Designing a nanobody against a BolA family protein

The target is a BolA family transcriptional regulator from Alphaproteobacteria. The site combines charged side chains and nonpolar patches on its helices and loops. The binder is a nanobody, a single antibody domain with three variable loops, CDR1 to CDR3, on a framework. All structures here are computer models, and all binding outcomes are predictions drawn from them, not measurements.

Target sequence: MTEHKSHLSRAERIETQLRERFSPVHFVLTDQSASHAGHAGARAGGETHYHLAMQAAAFEGLSRVARQRLVYDTLREEFDTGLHALTLDLKPAAGV

Starting nanobody: EVQLVESGGGLVQAGGSLRLSCVASGITISNGLMAWYRQPPGNERDWVATILDDLLNYADSVKGRFTVSRDNAKNTLYLQMNSLEPEDTATYYCWDPKRKIWGQGTLVTVSS

The predicted pose of the binder on its target:
Amino acid sequence: MTEHKSHLSRAERIETQLRERFSPVHFVLTDQSASHAGHAGARAGGETHYHLAMQAAAFEGLSRVARQRLVYDTLREEFDTGLHALTLDLKPAAGV
Amino acid sequence: EVQLVESGGGLVQAGGSLRLSCVASGITISNGLMAWYRQPPGNERDWVATILDDLLNYADSVKGRFTVSRDNAKNTLYLQMNSLEPEDTATYYCWDPKRKIWGQGTLVTVSS
């Protein structure tokens, strides 16, 4: 999977990567960095803390832990470059 | 123009085997997310199996009996069904979640 240029925001990169891999039927990504300003893990420029709600067919038959692992593995570079916390609400698509 | 076409269904005795094919045209289905679903007569469509890149997952009711695979050169998704049971009777569909496209389905009837 090809990364976009660094001038895209982290939220834009996360959305692009997850939509390409999982084709979700529901996707909401919330930047929570401002609510963690001044805490451990916060950084200048923010973009460090997010909450993700996503529903996708790829999660059918997977445990919550397995779903989380797929998302974390997909976003490994974001964690390597400053993503500090990502909380997850991951559900299967429940058919179509 | 863009379509998924299932084939390989038919009538088979319990304990038998069938291989279903899903040929994609107008799109490429290699290295992506694809799934098999089935709709038993008079029932809702149920998930059967998913392939995401090299990751395979199956409904509990078919584990050990069904195998999903993909031939990228032929742009085709397969479902190998072994040890078929009457409860496997259904119309089988392949599903491309990215494009939200279903095939037309292929009927599998398993007689006891």
């Amino acid at each position: 999977m090809t990364e976009h240029k660094s001038h895209l925001s982290r939220a834009e990169r996360i959305e692009t990567q997850l939509r390409e891999r999982f084709s979700p039927v529901h996707f909401v990504l919330t930047d929570q960095s401002a609510s963690h300003a001044g805490h451990a893990g916060a950084r200048a420029g923010g973009e460090t803390h997010y909450h993700l709600a996503m529903q996708a067919a790829a999660f059918e038959g997977l445990s919550r832990v397995a779903r989380q692992r797929l998302v974390y593995d997909t976003l490994r570079e974001e964690f390597d470059t400053g993503l500090h916390a990502l909380t997850l609400d991951l559900k299967p698509a429940a058919g179509v | 123009e863009v379509q998924l076409v299932e084939s390989g269904g038919g009538l088979v005795q319990a304990g038998g085997s069938l291989r279903l094919s899903c040929v994609a045209s107008g799109i490429t289905i290699s290295n992506g997310l694809m799934a098999w679903y089935r709709q038993p007569p008079g029932n809702e469509r149920d998930w059967v199996a998913t392939i995401l890149d090299d990751l395979l997952n199956y409904a509990d009711s078919v584990k050990g009996r069904f195998t999903v695979s993909r031939d990228n050169a032929k742009n085709t998704l397969y479902l190998q069904m072994n040890s078929l049971e009457p409860e496997d009777t259904a119309t089988y569909y392949c599903w491309d979640p990215k494009r939200k496209i279903w095939g037309q389905g292929t009927l599998v009837t398993v007689s006891s």

Numbering is sequential along each chain, not by an antibody scheme. In the starting complex, the binder's Leu33 in CDR1 rests on the target's Ala58. In CDR2, Leu52 lies against target Arg21 and Phe22, Asp53 forms a salt bridge with Arg21, and Asn57 hydrogen bonds to the backbone of target Glu60 and Gly61 while touching Leu62. In CDR3, Lys98 pairs with target Glu20. The binder's Trp47 covers Glu60 and Gly61, and its Trp95 and Trp102 meet target Val96.

Mutations are always in the binder. Each mutant is made from, and compared with, the best design so far, called the current lead. We begin with the starting nanobody in that role.

Asn57Thr + Lys98Thr renders the binder less potent in the prediction. Threonine is shorter than the asparagine that reaches the target's Glu60 and Gly61, and it lacks the charge that pairs with Glu20. The model cannot place this mutant reliably, so its new contacts are unknown. Whenever that happens, an explanation is only an inference from the old contacts.

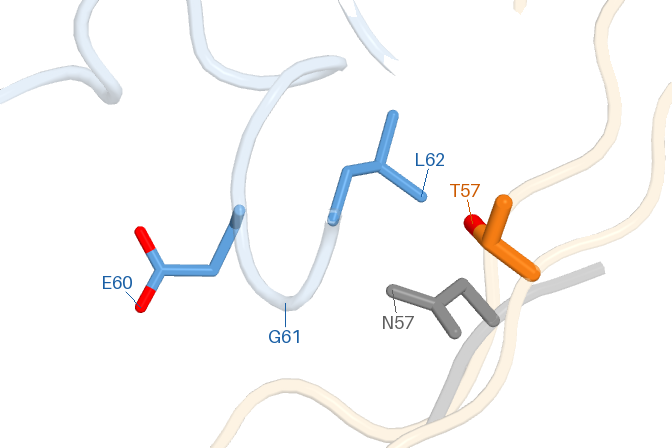
Asn57Thr beside target Glu60, Gly61 and Leu62, with the old side chain gray, the new one orange and target residues blue. Dashes in these pictures mark polar contacts in a single prediction; some don't hold up in repeat predictions, and the text doesn't count them.

Introduced into the binder, Leu52Ala + Asn57Ser gives a predicted affinity that is compromised. Both CDR2 side chains shrink, and the binding orientation becomes uncertain. Alanine probably covers less of the target's Arg21 and Phe22, while serine may fall short of the Glu60 loop.

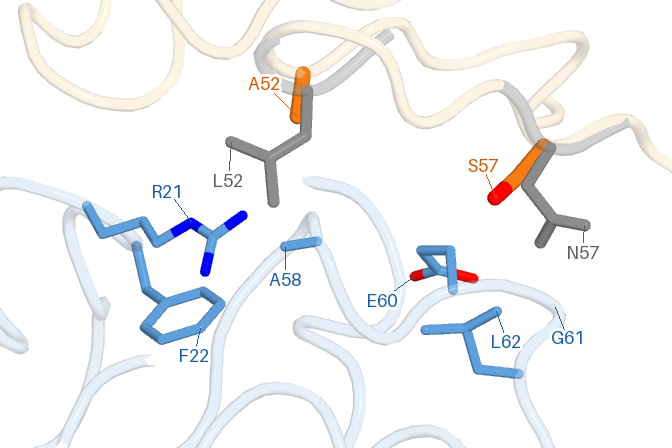
Leu52Ala + Asn57Ser laid onto the lead's pose, near target Arg21, Phe22, Glu60 and Gly61.

Carrying Leu33Pro + Leu56Lys, the modeled complex appears less stable than the current lead. Leu56 has no consistent target contact, whereas Leu33 rests on target Ala58. Proline shortens that reach and constrains the backbone, which makes it the likelier suspect, though no dependable structure confirms this.

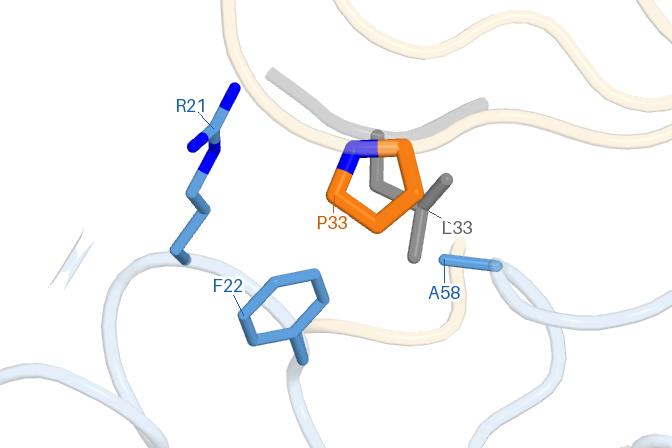
Leu33Pro near target Arg21, Phe22 and Ala58.

Leu55Val + Lys98Gln is predicted to bind more loosely than the current lead. Leu55 only grazes the target's Arg21 and Leu70, and valine is shorter still. Neutral glutamine cannot keep the salt bridge to target Glu20. With the mutant's placement unresolved, we see nothing that replaces either contact.

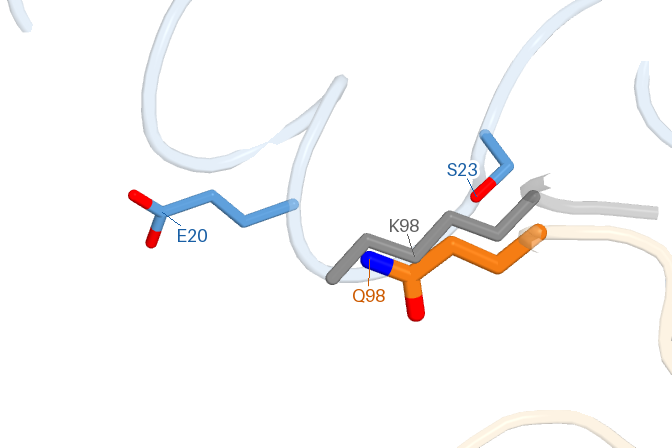
Lys98Gln near target Glu20 and Ser23.

Leu33Ser + Asn57Ser lowers the binder's predicted potency. Small polar side chains replace the residues that meet target Ala58 and Leu62, and no clear binding mode emerges. Serine offers little nonpolar surface to lay against either.

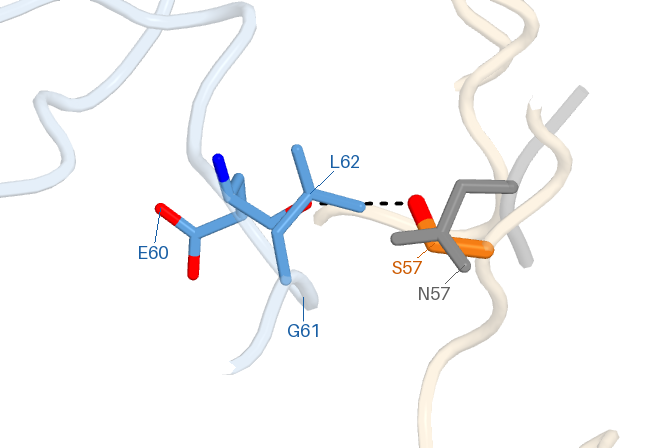
Asn57Ser near target Glu60, Gly61 and Leu62.

With Leu55Tyr + Asn57Arg, the computed affinity is severely compromised. Both CDR2 residues grow, one near the target's Arg21 and Leu70, the other at its Glu60 loop. Arginine might seem a natural partner for glutamate, but the original hydrogen bonding is to backbone, and the model finds no convincing arrangement for the mutant.

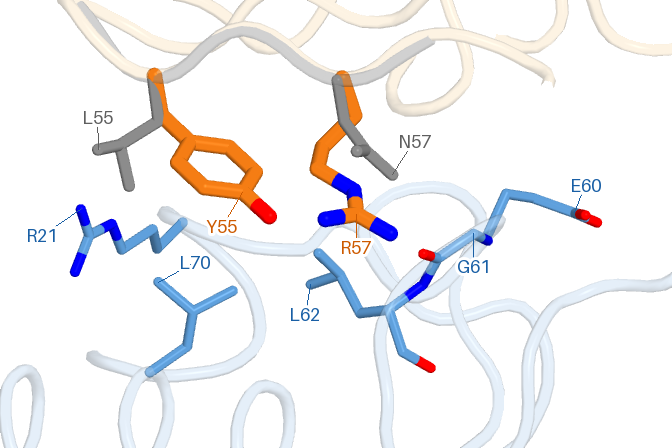
Leu55Tyr + Asn57Arg laid onto the lead's pose, near target Arg21, Glu60, Gly61, Leu62 and Leu70.

The modeled complex carrying Thr50Trp + Asn57Phe appears less stable than the current lead. Thr50 in CDR2 only brushes target Ala57, and phenylalanine cannot make the side-chain hydrogen bonds of Asn57. Two new aromatic groups may crowd this surface, but their positions are too uncertain to tell.

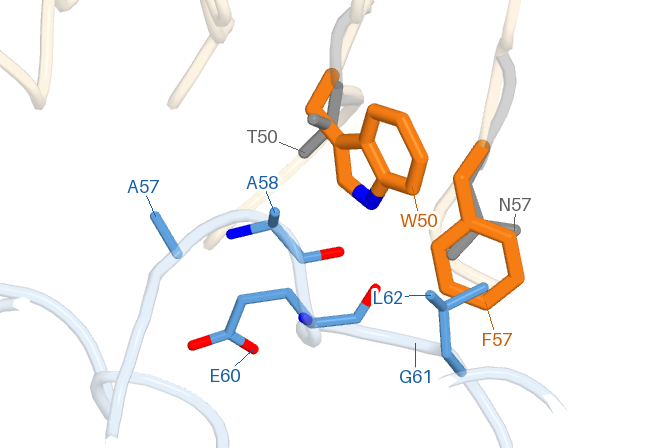
Thr50Trp + Asn57Phe laid onto the lead's pose, near target Ala57, Ala58, Glu60, Gly61 and Leu62.

Leu52Thr + Lys98Arg is probably far looser than the current lead, by the prediction, and has no well-defined fit. Arginine keeps the positive charge facing target Glu20, while threonine removes nonpolar bulk from Arg21 and Phe22. The latter is the more drastic change chemically, though the pair cannot be separated.

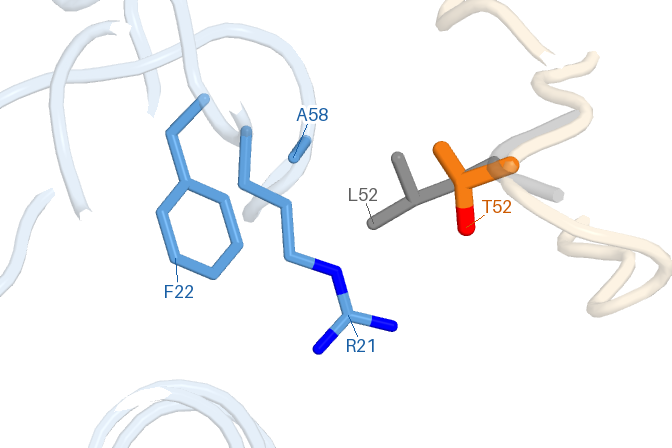
Leu52Thr laid onto the lead's pose, near target Arg21, Phe22 and Ala58.

Leu33Trp + Asp53Asn renders the binder much less potent in the model. Tryptophan needs more room over target Ala58 than leucine does. Asparagine keeps the shape of aspartate but loses the charge that pairs with target Arg21. Either could explain why the complex fails to settle.

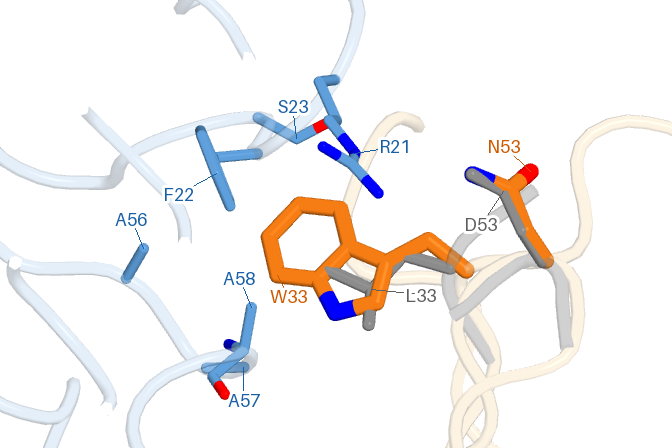
Leu33Trp + Asp53Asn laid onto the lead's pose, near target Arg21, Phe22, Ala57 and Ala58.

Introducing Leu52Arg + Pro97Ser sharply reduces predicted affinity and leaves the orientation in doubt. A positive charge replaces the leucine lying against the target's own Arg21, so repulsion is plausible. Pro97 touches target Ser23 and Ala57 only lightly, but losing its ring may loosen CDR3.

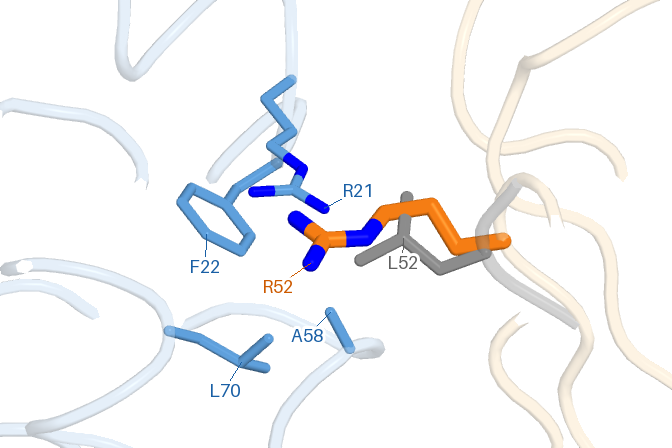
Leu52Arg laid onto the lead's pose, near target Arg21, Phe22, Ala58 and Leu70.

Carrying Asp53Tyr + Pro97Asp, the complex is modeled as less stable than the current lead. Tyrosine gives up the salt bridge to target Arg21, and aspartate brings a charge to a spot near target Ala57. No trustworthy structure shows either finding a new partner.

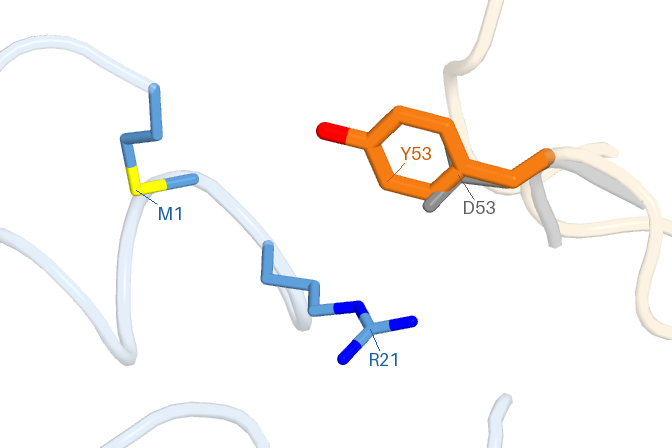
Asp53Tyr laid onto the lead's pose, near target Met1 and Arg21.

Asn57Leu + Lys98Ala is predicted to be far tighter than the current lead, and takes its place. The nanobody shifts on the target. Leu57 leaves the Glu60 loop for the helix bearing Ala66, Arg69 and Leu70, where the nonpolar side chains and the arginine's hydrocarbon stem suit a leucine. Ala98 gives up the Glu20 salt bridge and makes a backbone hydrogen bond to target Ser23.

Unchanged binder residues adjust too. Tyr37 now hydrogen bonds to the target's Glu60 backbone, Trp47 trades Glu60 for Leu62, Leu52 gains Leu70, and Trp102 leaves Val96. Notice that the original polar contacts at 57 and 98 prove dispensable. The gain plausibly comes from the new nonpolar fit, but neither mutation alone can claim it.

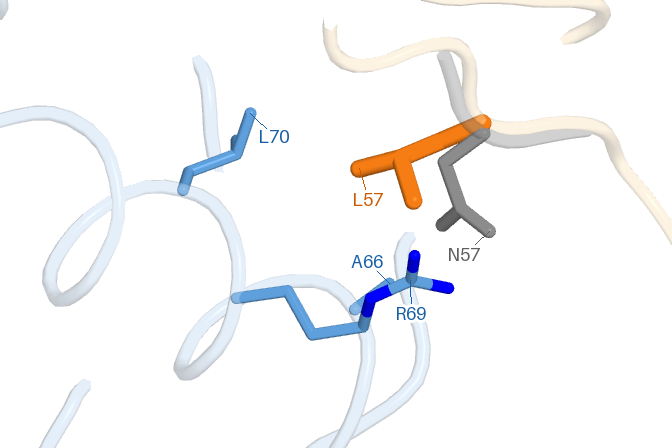
Asn57Leu with the old binder laid onto the new pose, near target Ala66, Arg69 and Leu70.

Asp53Tyr + Leu57Val makes this new lead much less potent in the prediction. Asp53 now sits near the like charge of target Asp73, so replacing it could relieve repulsion, but that also sacrifices the bridge to Arg21. Valine has less reach toward Ala66, Arg69 and Leu70. The mutant cannot be positioned with any certainty.

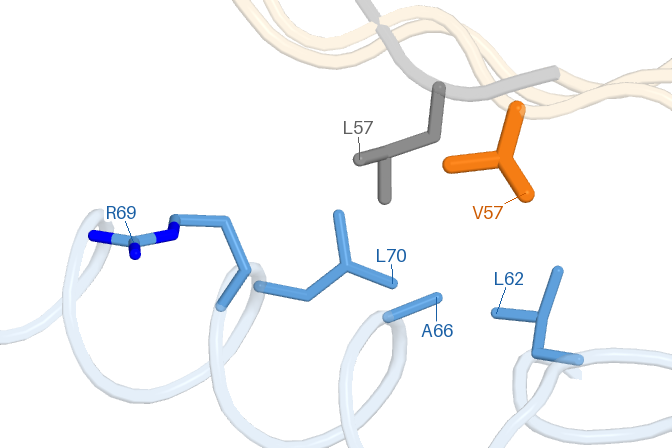
Leu57Val near target Leu62, Ala66, Arg69 and Leu70.

With Asp53Tyr + Leu55Lys, predicted affinity is badly compromised. In the shifted complex, Leu55 lies against the target's Arg69, Leu70 and Asp73. Lysine could pair with Asp73, but would also approach positive Arg69, and the Arg21 bridge is again removed. No reliable arrangement results.

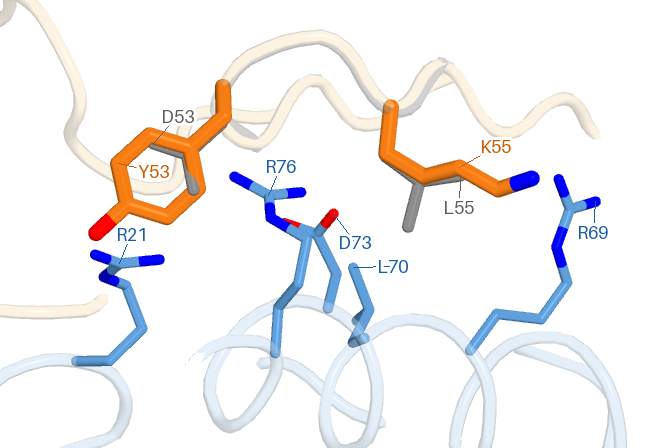
Asp53Tyr + Leu55Lys laid onto the lead's pose, near target Arg21, Arg69, Leu70 and Asp73.

Carrying Leu57Gln + Ala98Leu, the modeled complex appears far less stable than the current lead, and its geometry is unclear. Glutamine brings a polar amide to the nonpolar patch at target Ala66 and Leu70. Leucine adds bulk where the binder's backbone comes close to target Ser23.

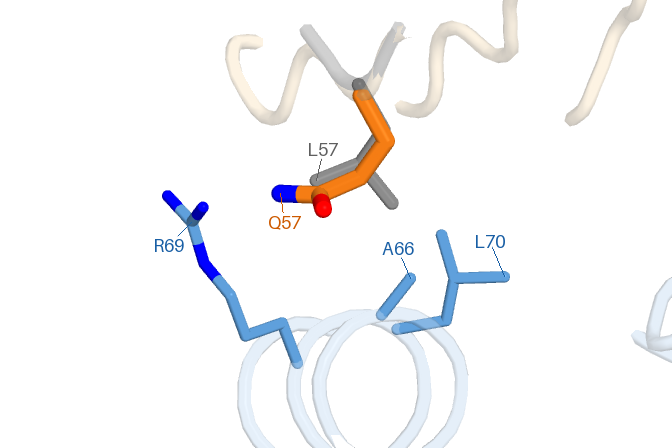
Leu57Gln laid onto the lead's pose, near target Ala66, Arg69 and Leu70.

Leu55Ile + Leu57Tyr is expected to be much looser than the current lead. Both leucines lie on the target's Arg69 and Leu70. Isoleucine branches nearer the backbone, and tyrosine is longer and more polar. The binder loses its defined placement, suggesting that shape matters here as well as hydrophobicity.

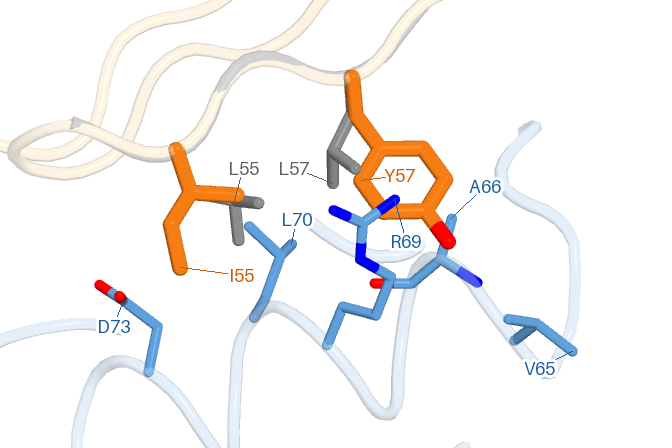
Leu55Ile + Leu57Tyr laid onto the lead's pose, near target Ala66, Arg69, Leu70 and Asp73.

Gly32Leu + Lys100Arg renders the binder more potent in the prediction, and this mutant becomes the current lead. In CDR3, Lys100 only skims target Ser23, whereas Arg100, with its longer reach and additional donors, hydrogen bonds to the backbone of target Val96. The binder's Leu52 also gains contact with Asp73, and its Pro97 with Ala57. Position 32 in CDR1 has no lasting target contact before or after. Arginine is the visible explanation, but an indirect contribution from Leu32 remains possible.

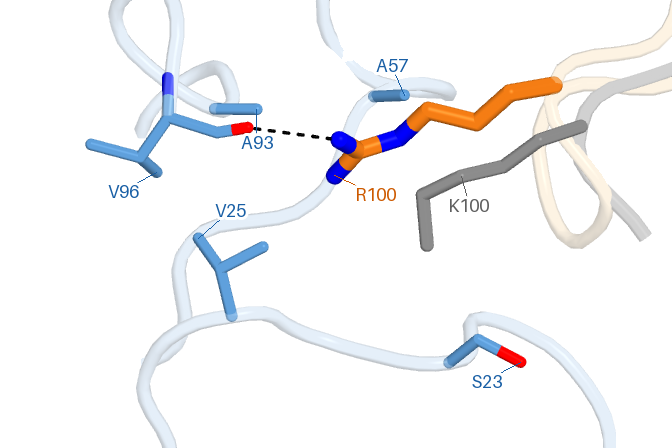
Lys100Arg near target Ser23, Val25, Ala57, Ala93 and Val96.

Introduced into this lead, Thr50Ile + Pro97Ile greatly compromises computed affinity. Ile50 turns a faint contact with target Leu62 into a firm one, but Ile97 keeps only Ala58 of the two target alanines that proline covers. Elsewhere, the binder's Leu33 loses Ala58 and Leu70, and Tyr37 loses its hydrogen bond to Glu60. A local gain seems to cost the fit of the surrounding interface.

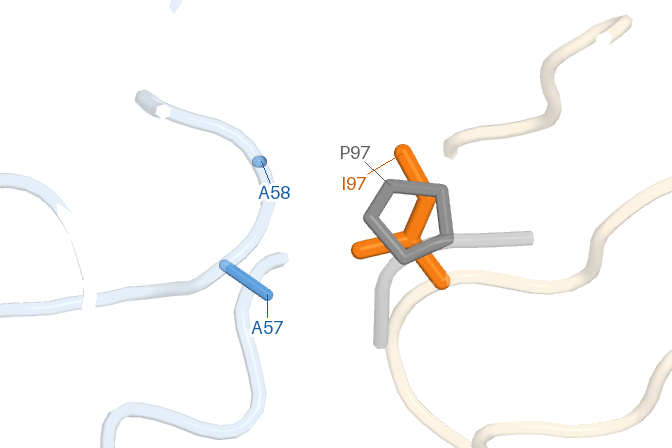
Pro97Ile near target Ala57 and Ala58.

Carrying Leu57Phe + Ala98Leu, the complex is predicted to be much less stable than the current lead. Phe57 keeps the target's Ala66, Arg69 and Leu70 and adds Leu62. Leu98 touches target Glu20 and Ser23, but loses alanine's contact with Phe22 and its backbone hydrogen bond to Ser23. The binder's Leu52 also leaves Asp73. Both mutants containing Leu98 fare badly, which hints that this position needs to stay small, although each also changes residue 57.

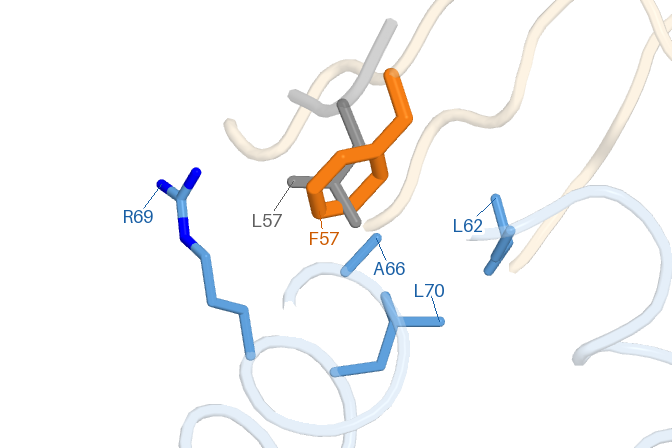
Leu57Phe near target Leu62, Ala66, Arg69 and Leu70.

The best design overall therefore carries Gly32Leu + Asn57Leu + Lys98Ala + Lys100Arg. It is predicted to bind far better than the starting nanobody, and its interface is modeled with confidence.

Final nanobody: EVQLVESGGGLVQAGGSLRLSCVASGITISNLLMAWYRQPPGNERDWVATILDDLLLYADSVKGRFTVSRDNAKNTLYLQMNSLEPEDTATYYCWDPARRIWGQGTLVTVSS

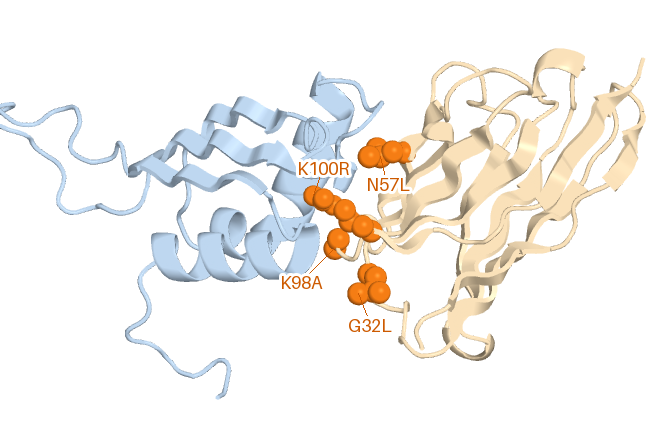
The whole final complex, with the target pale blue, the binder pale orange and the side chains that differ from the start as orange spheres.

What does this target want from a binder? The predictions favor a group of leucines, at binder positions 33, 52, 55 and 57, gathered around the target's Leu70. Together they also cover its Phe22, Ala58 and the helix from Ala66 to Asp73. Nearby, binder Trp47 lies on Gly61 and Leu62, Pro97 fits against Ala57 and Ala58, and a small Ala98 accompanies a backbone hydrogen bond to Ser23. Polar anchors complete the favored arrangement: Asp53 pairs with target Arg21 despite the neighboring Asp73, while Tyr37 and Arg100 bond to the target backbone at Glu60 and Val96.

The predictions disfavor shrinking the four leucines or making them polar, charged or aromatic, as well as removing the charge at 53, replacing Pro97 or putting leucine at 98. Since every mutant changes two positions, these preferences are inferred from pairs. Within that limit, the models favor a snug nonpolar fit with a few well-placed polar bonds over added bulk.